# Recognition of a DprA Winged Helix Domain by a Nanobody

The target was a DprA winged helix domain-containing protein from an Acidobacteriota bacterium, and the sequence used may be just one domain of it. The binder was a 124-residue nanobody (VHH). All structures and binding outcomes described here came from prediction, and none was measured.

Target sequence: MRPMTPTLLSAGIARDLLTLRQEFFDMPGLCLTAPQVVRLLDVPPEAADCMLTTLLQEGYLFRTTSGAYDRRYPARVES

Starting nanobody: QVQLVESGGGLVQPGGSLRLSCAASGFTPGPYSLGWFRQDPGKEREFVAALIVVIDKTAYADSVKGRFTISRDNAKNTLYLQMNNPKPEDTAVYYCARKDIIKLGPGRLTIRYWGQGTQVTVSS

This is the structural model for those sequences.
């Protein structure tokens, strides 16, 4: 039996990931815990963890000492 | 017809205080956040403060932490920004914003609404 790849998960999770990313982008200084993401997007805890882990792996977020997630502010390079 | 109307802007001295108000009307039920943004001429809007209603969470830009407080009066459907100890760099047009999180098919997306803005000028 072949396991499904993560990229075959629902389009809803992909949309929710974009929405979550935008929340952090729009509100510099926003800090959220995984349960807060569950309530904000009305998603299962596993999906919230998956989205937050994805954003950690991209380097977009970091985990604070209190266990919340905060935006890693990159060096500005836009033009 | 959704509407956000700011008021309370004006001239304030450094070290003083000012309270901005935003009356909201015409919105449907659902998860949302409220916020204040500000903009200097020729610049992009800058985040100031937000209240994410469904999780009762506030967020503040570092530049205003400890000086500004966002709050809401549910009975009046009004958002406030209390600006204490304002500085000349706080001079800007302040915009009230509402962001609705809506379910579209299997996921979520956002719709954002803006007020027309209210001028705050901090003079020395």
């Amino acid at each position: 039996m072949r396991p499904m790849t993560p990229t075959l998960l629902s389009a809803g999770i992909a949309r929710d990931l974009l929405t979550l990313r935008q929340e952090f982008f729009d509100m510099p200084g926003l800090c959220l815990t995984a349960p807060q993401v569950v309530r904000l997007l009305d998603v299962p805890p596993e999906a919230a963890d998956c989205m937050l882990t994805t954003l950690l792996q991209e380097g977009y977020l970091f985990r604070t000492t209190s266990g919340a997630y905060d935006r890693r502010y990159p060096a500005r390079v836009e033009s | 017809q959704v509407q956000l109307v700011e008021s309370g802007g004006g001239l304030v001295q450094p070290g003083g205080s000012l309270r901005l108000s935003c009356a909201a009307s015409g919105f449907t039920p659902g998860p949302y956040s409220l916020g204040w943004f500000r903009q200097d001429p020729g610049k992009e809007r800058e985040f100031v403060a937000a209240l994410i209603v469904v999780i009762d969470k506030t967020a503040y830009a570092d530049s205003v932490k400890g000086r500004f407080t966002i709050s809401r009066d549910n009975a009046k459907n009004t958002l406030y920004l209390q600006m204490n100890n304002p500085k000349p760099e706080d001079t800007a047009v302040y915009y009230c914003a509402r962001k609705d999180i809506i379910k579209l098919g299997p996921g979520r997306l956002t719709i954002r609404y803006w007020g027309q803005g209210t001028q705050v000028t901090v003079s020395s």

Residues are numbered sequentially along each chain, without an antibody numbering scheme. The site on the target included a charged helix carrying Arg15, Asp16, Thr19, Glu23 and Asp26, and a largely apolar loop running from Met27 to Leu32. A second helix presented Gln36, Arg39, Leu40 and Leu41, with Asp42 just beyond it.

The starting nanobody met the charged helix with CDR3, and the apolar loop and second helix mainly with CDR2. Each variant was made from, and compared with, the best design up to that point, called the baseline.

## CDR3 and the acidic surface

The first variant combined K57W, G107R and R108T, and its predicted binding was weaker than that of the baseline. No reliable pose emerged. Before the change, the nanobody's Lys57 had hydrogen-bonded to the backbone of target Cys31, and Gly107 had only grazed the charged helix. Its Arg108 had engaged target Asp16, Thr19 and Leu41 and formed a salt bridge with Asp42. Threonine lacks arginine's reach and charge, which may have mattered, but any of the three substitutions could have contributed.

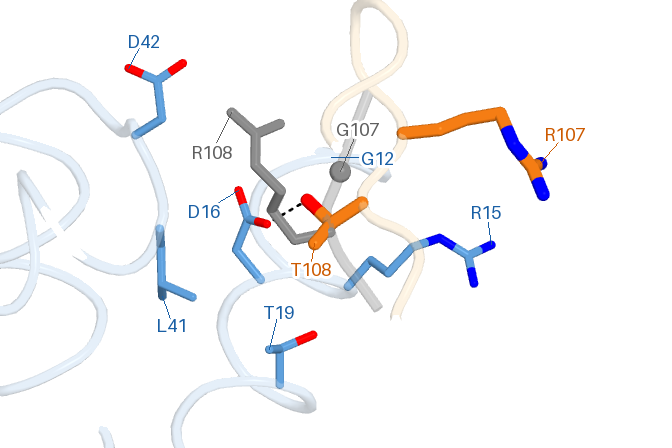
R108T and G107R near target Asp16, Thr19, Leu41 and Asp42, with old side chains in gray, new ones in orange and target residues in blue. The close-ups each come from a single predicted structure, whose polar contacts are dashed; the discussion ignores those that don't recur across predictions.

In the model, K57R with R112H appeared to leave the nanobody worse at binding, again without a dependable pose. Arginine preserved the charge at CDR2 position 57, though with a bulkier tip. Histidine is short and mostly neutral, so it was probably a poor replacement for Arg112 in the salt bridge to target Asp26.

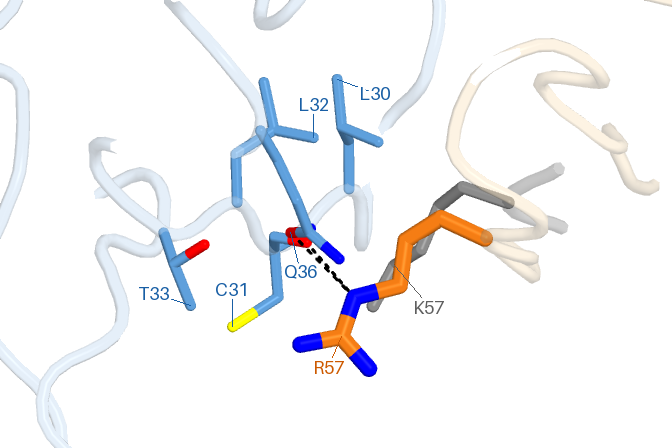
K57R beside target Leu30, Cys31, Leu32 and Gln36.

Assessment of G107Q with R112K suggested essentially no change in predicted binding. Lys112 kept the salt bridge to target Asp26, implying that either long cation could serve there, and Gln107 settled against target Arg15. Elsewhere in CDR3, Arg108 gained a salt bridge to target Asp16 and packing on Thr19, while Ile101 left target Leu40 and Pro106 left target Ala11 and Gly12. The starting design remained the baseline.

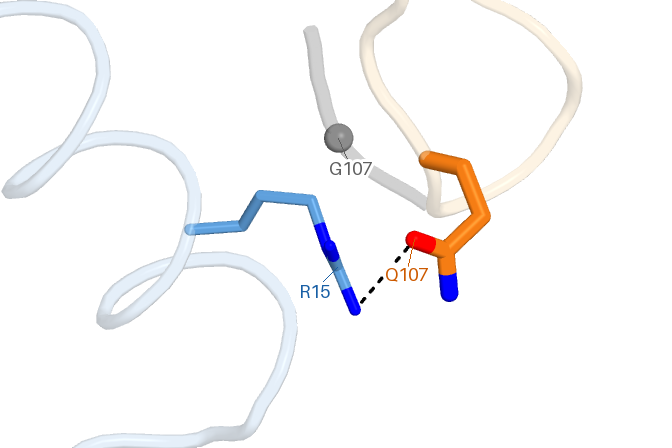
G107Q beside target Arg15, with the old binder laid onto the new pose.

For the variant carrying K99R, P106G and R108Y, computed binding fell below the baseline's. It could not be placed on the target with confidence. The substitutions altered the nanobody's Lys99, which had paired with target Glu23 and Asp26, removed the proline ring lying on target Ala11 and Gly12, and took away the charge facing target Asp42. Both variants that replaced Arg108 had fared poorly, although neither isolated it.

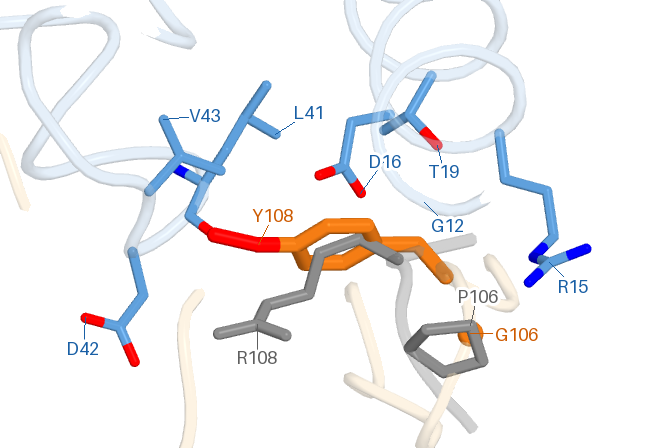
R108Y and P106G near target Gly12, Arg15, Asp16, Leu41 and Asp42.

## CDR1, CDR2 and the apolar surface

P31V, in CDR1, appeared to make the modelled nanobody a better binder, and it was carried into a new baseline. Pro31 had made no persistent contact, and Val31 only brushed target Leu40. The nanobody's Lys103 gained a hydrogen bond to the backbone of target Asp42. Arg108, Ile101 and Pro106 shifted just as they had with G107Q and R112K, where no benefit followed, so those shifts alone did not explain the gain. Freeing CDR1 from proline's backbone constraint may have let the neighbouring loops settle more favorably.

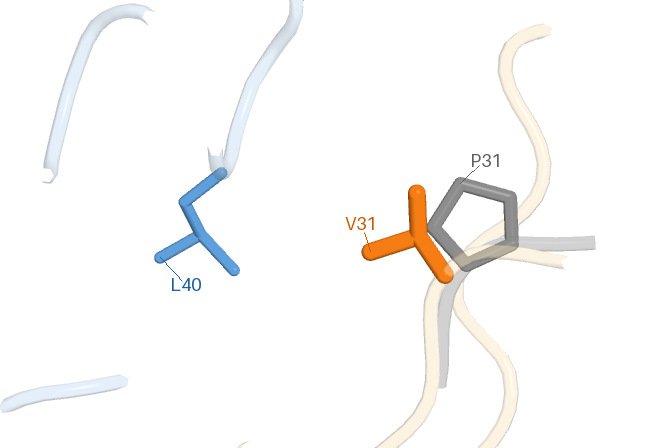
P31V beside target Leu40.

Modelling K99R with P106A suggested poorer binding. Arg99 retained the salt bridges to target Glu23 and Asp26 and also rested on Gln22. Pro106 had by now been lying against target Arg15, whereas the smaller Ala106 only skimmed Gly12, Ile13 and Arg15. Either that thinner packing or the fit of the broader arginine could have been responsible. Preserving the salt bridges was evidently not enough.

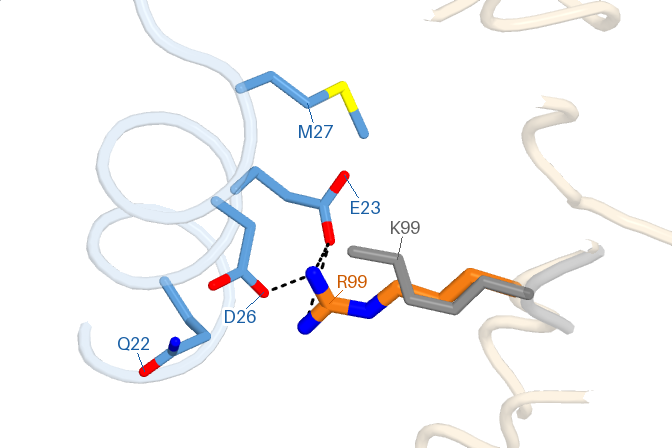
K99R among target Gln22, Glu23, Asp26 and Met27.

The variant with I52F and P106T had far weaker predicted binding than the baseline. In CDR2, Phe52 kept the isoleucine's contacts with target Met27 and Leu30 and extended to Leu40. Thr106 replaced packing on target Arg15 with a hydrogen bond, and the nanobody's Val31 moved more firmly onto target Leu40. These contacts did not account for the large loss, though a rigid aromatic ring may have been awkward where an isoleucine had fitted.

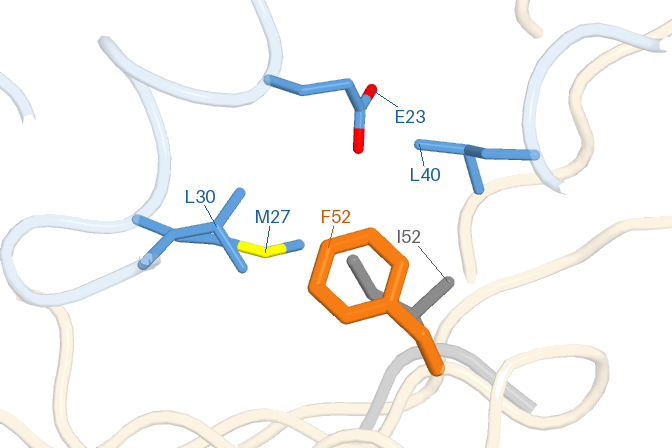
I52F among target Glu23, Met27, Leu30 and Leu40.

In the model, S33E with I55D left the nanobody much worse at binding, and no credible pose was found. Ser33 in CDR1 had lightly touched target Met27, while Ile55 in CDR2 had lain against target Gln36 and Arg39. An aspartate might seem a natural partner for Arg39, but it gave up the isoleucine's apolar surface. Glu33 may also have been repelled by nearby target Glu23.

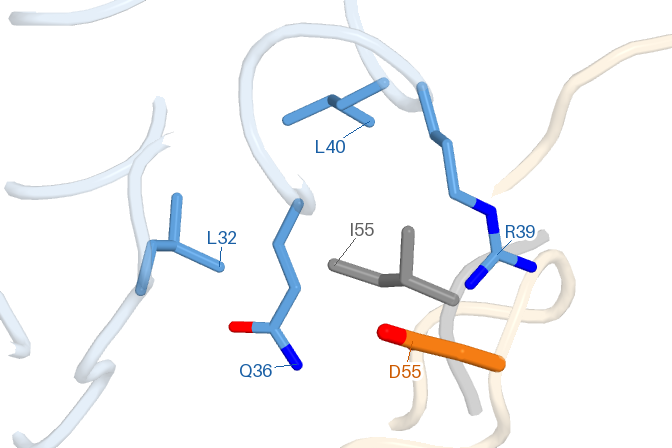
I55D near target Leu32, Gln36, Arg39 and Leu40, with the variant laid onto the earlier design's pose.

Evaluating S33Y alone pointed to much poorer computed binding. Tyr33 pressed against target Met27, which the serine had hardly reached. However, the nanobody's Ala50 lost its own contact with Met27, and its Ile52 lost target Leu30. The large ring probably displaced CDR2 from the apolar loop, suggesting that position 33 had little room to spare.

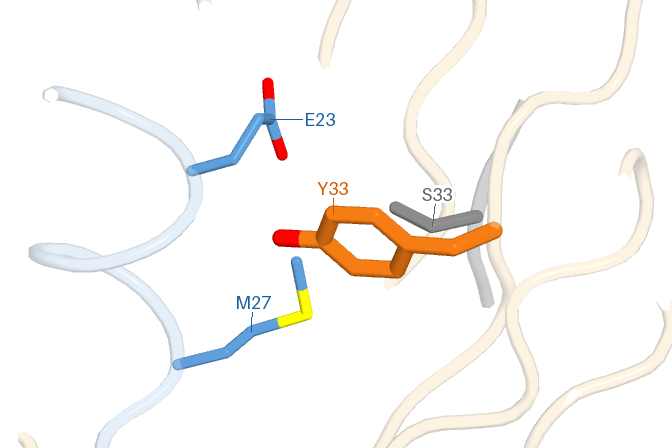
S33Y beside target Glu23 and Met27.

## The second helix and the flanking contacts

With I55S as the only substitution, predicted binding was far weaker than the baseline's, and the pose became indeterminate. Serine is too short and polar to reproduce the packing of Ile55 on target Gln36 and Arg39. Although those residues end in polar groups, their methylene stems offer apolar surface, and covering it appeared to be important.

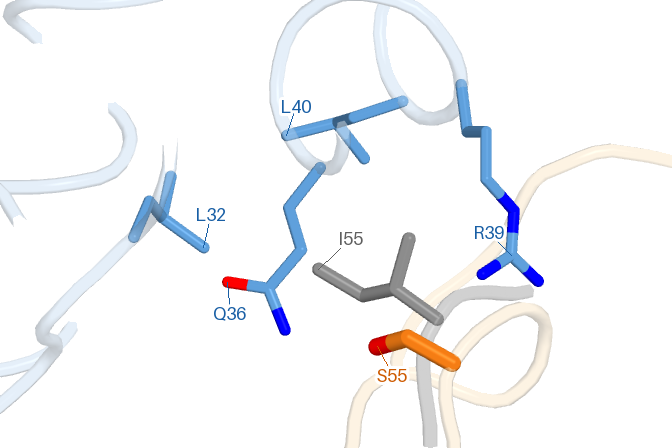
I55S near target Leu32, Gln36, Arg39 and Leu40, with the variant laid onto the earlier design's pose.

Together, I55N, A59K and K99S appeared to make the modelled nanobody far worse at binding. No trustworthy pose was obtained. Asn55 made that position polar again, Lys59 put a long charged chain where alanine had rested on target Leu30, and Ser99 could not form salt bridges with target Glu23 and Asp26. Each was a plausible liability, and their effects could not be separated.

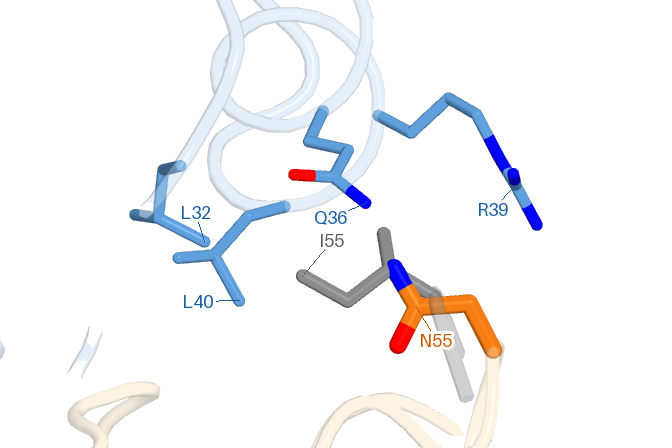
I55N near target Leu32, Gln36, Arg39 and Leu40, with the variant laid onto the earlier design's pose.

Modelling V54I with P106I indicated better binding, and both substitutions entered the baseline. In CDR2, Val54 had lain on target Leu40 and made a backbone hydrogen bond to Arg39, whereas the longer Ile54 packed against both. In CDR3, Ile106 rested on target Ala11, where the proline had been against Arg15. A modest extension of aliphatic surface may have helped at either position.

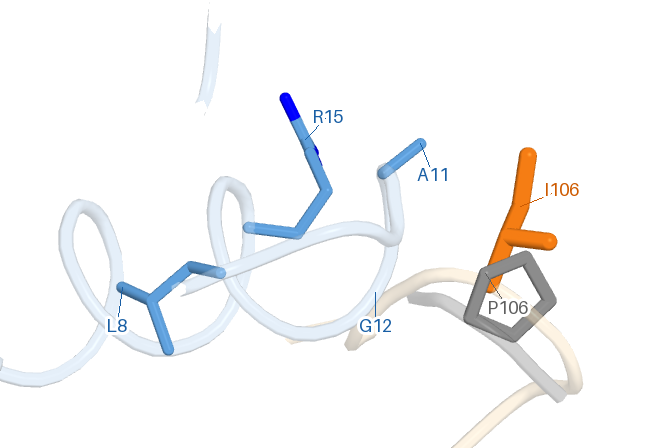
P106I beside target Leu8, Ala11, Gly12 and Arg15.

For I55A with R112L, computed binding was far below that of the baseline, with no well-defined pose. Alanine kept position 55 apolar but removed most of the side chain that had covered target Gln36 and Arg39. Leu112 had no charge to offer target Asp26. The result was consistent with a need for apolar bulk at 55 and a cation at 112, without distinguishing between them.

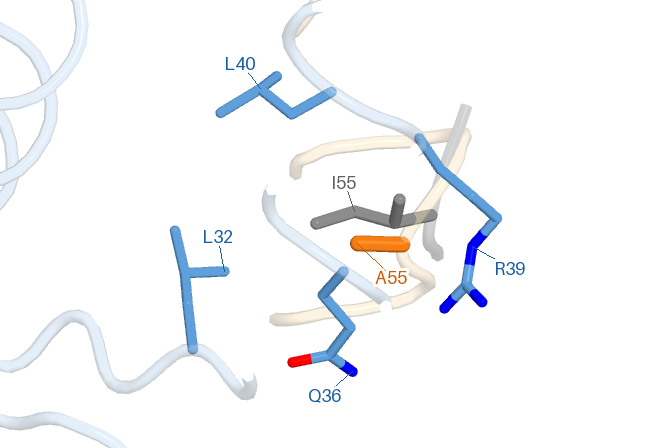
I55A near target Leu32, Gln36, Arg39 and Leu40.

In the model, K99R, I101V and R112F left the nanobody binding much less well. Arg99 still paired with target Glu23 and Asp26, but the shorter Val101 scarcely reached Glu23, against which the isoleucine had packed. Phe112 exchanged a salt bridge to target Asp26 for a glancing contact. Poorer coverage of this acidic patch was a likely cause, though Arg99 could not be excluded.

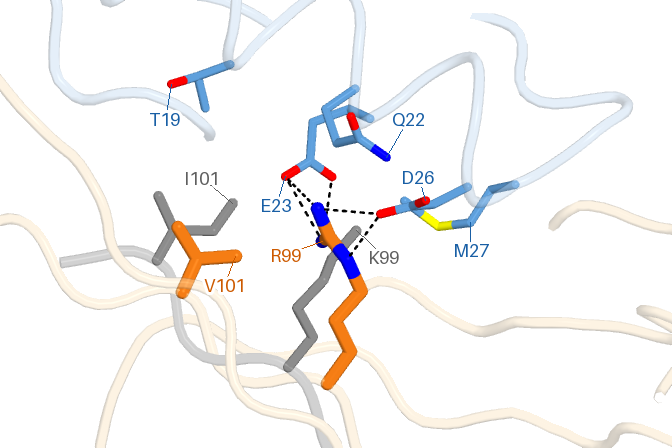
K99R and I101V near target Thr19, Gln22, Glu23, Asp26 and Met27.

Assessment of K57V with K103R suggested stronger predicted binding, and the pair was retained in the baseline. Val57 gave up the lysine's hydrogen bond and packing at target Cys31 and lay on Leu32 and Gln36 instead, so the hydrogen bond appeared dispensable. Arg103, with its branched donor group, bonded to the backbone of target Leu41 as well as Asp42, a suitable role at the end of a helix. The nanobody's Asp62 also formed a salt bridge with target Arg72, although its Lys65 came close to that same positive charge. Neither substitution was tested alone.

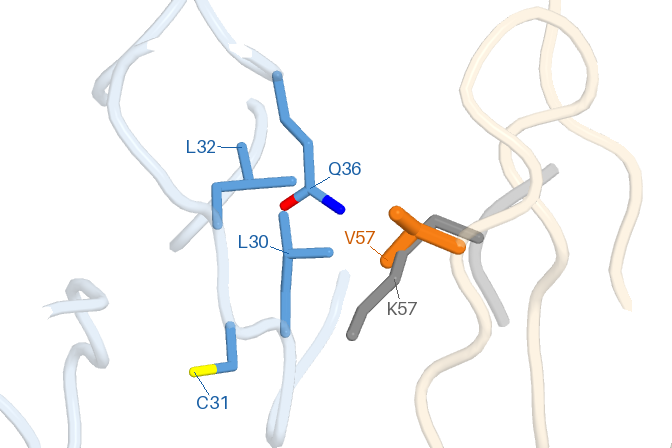
K57V beside target Leu30, Cys31, Leu32 and Gln36.

## The CDR3 backbone and the charged helix

The I106G variant had predicted binding on par with the baseline, and it was not adopted. Packing on target Ala11 gave way to a hydrogen bond between the glycine backbone and target Arg15. The two interactions may have offset each other, but a large side chain was apparently not required at 106.

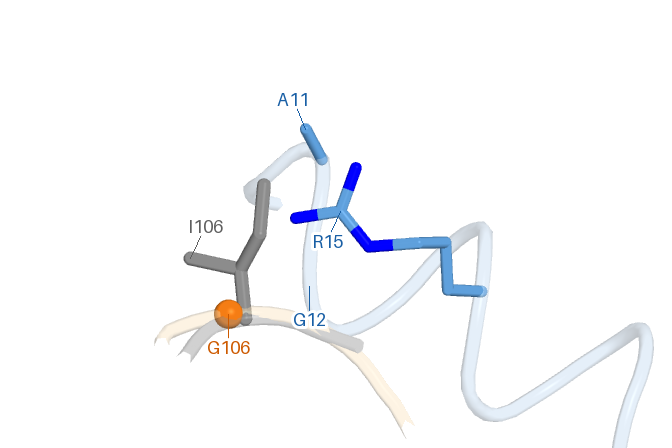
I106G beside target Ala11, Gly12 and Arg15.

I102P with G107P appeared to leave the modelled nanobody no better or worse at binding, so the baseline stood. Pro102 lay on target Thr19, where the isoleucine had made no lasting contact, while Pro107 lost the glycine's faint touch on target Arg15. The nanobody's Arg103 gained hydrogen bonds to the backbone of target Arg39 and Leu40, and its Ile55 shifted from target Gln36 to Leu40. The interactions with target Arg72 disappeared. Gains and losses seemed to balance.

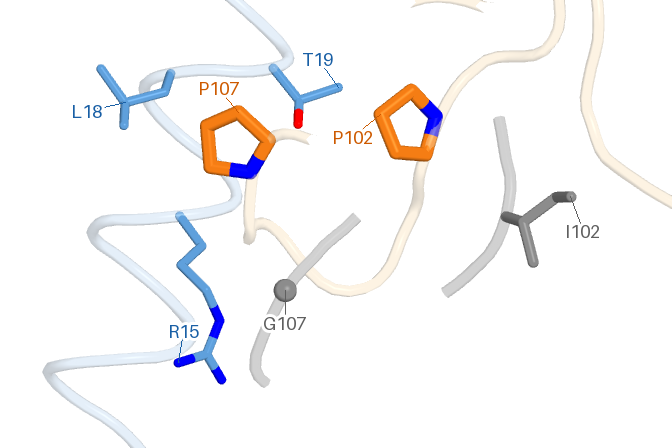
I102P and G107P near target Arg15, Leu18 and Thr19.

Modelling T58A, I102P and L104G together suggested better binding, and all three were kept. None of the replaced residues had held a steady contact, and Ala58 in CDR2 made none either. Pro102 packed on target Thr19 and hydrogen-bonded to it through the backbone, while the backbone of Gly104 bonded to target Asp16. The nanobody's Ile55 and Ile101 reached target Leu40, and its Ala59 reached Met27. In exchange, Ile55 left target Gln36, Ile54 lost a backbone hydrogen bond to target Arg39, and Arg103 lost its bond to target Asp42. Since Pro102 had brought no net gain alongside Pro107, the benefit may have depended on glycine letting the loop approach the helix, though no variant isolated this.

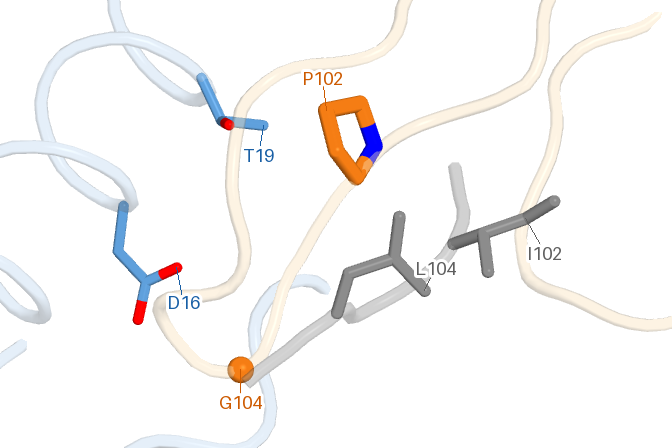
I102P and L104G beside target Asp16 and Thr19.

## The assembled interface

The best design overall carried P31V, V54I, K57V, T58A, I102P, K103R, L104G and P106I. Its predicted binding was far better than that of the starting nanobody, and its interface was modelled with confidence.

Final nanobody: QVQLVESGGGLVQPGGSLRLSCAASGFTPGVYSLGWFRQDPGKEREFVAALIVIIDVAAYADSVKGRFTISRDNAKNTLYLQMNNPKPEDTAVYYCARKDIPRGGIGRLTIRYWGQGTQVTVSS

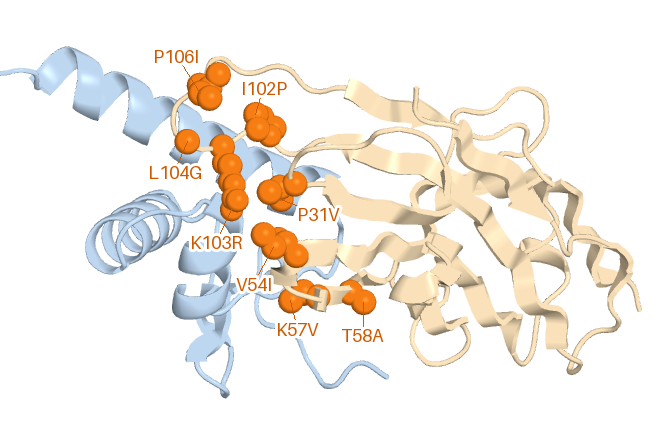
The whole final complex, with the target in pale blue, the binder in pale orange and side chains that differ from the start as orange spheres.

The predictions favored a close-fitting, mostly aliphatic surface against the target's apolar loop and second helix. The nanobody's framework Phe47, with Ala50, Ile52 and Ala59, covered target Met27 and its neighbours, and Val57 rested on target Leu32 and Gln36. Ile55, against target Arg39 and Leu40, had the clearest requirement: every variant with a smaller or polar residue there was predicted to bind far worse.

On the acidic side, the models favored lysine at nanobody position 99 for target Glu23 and Asp26, and arginine or lysine at 112 for Asp26, with Ile101 spanning target Glu23 and Leu40. They also favored a CDR3 with Pro102 on target Thr19, the backbones of Gly104 and Gly105 bonded to target Asp16, and Arg103 donating hydrogen bonds to the end of the second helix. Position 106 accepted either isoleucine or glycine.

The predictions argued against a bulky residue at nanobody position 33 and against shrinking Ile55. Less certainly, because these substitutions came only in combinations, they disfavored phenylalanine at 52, arginine at 99, replacement of Arg108 and loss of the charge at 112. Added contacts were not a sufficient guide, since the preferred designs were those in which the apolar packing and the salt bridges to the acidic helix held together.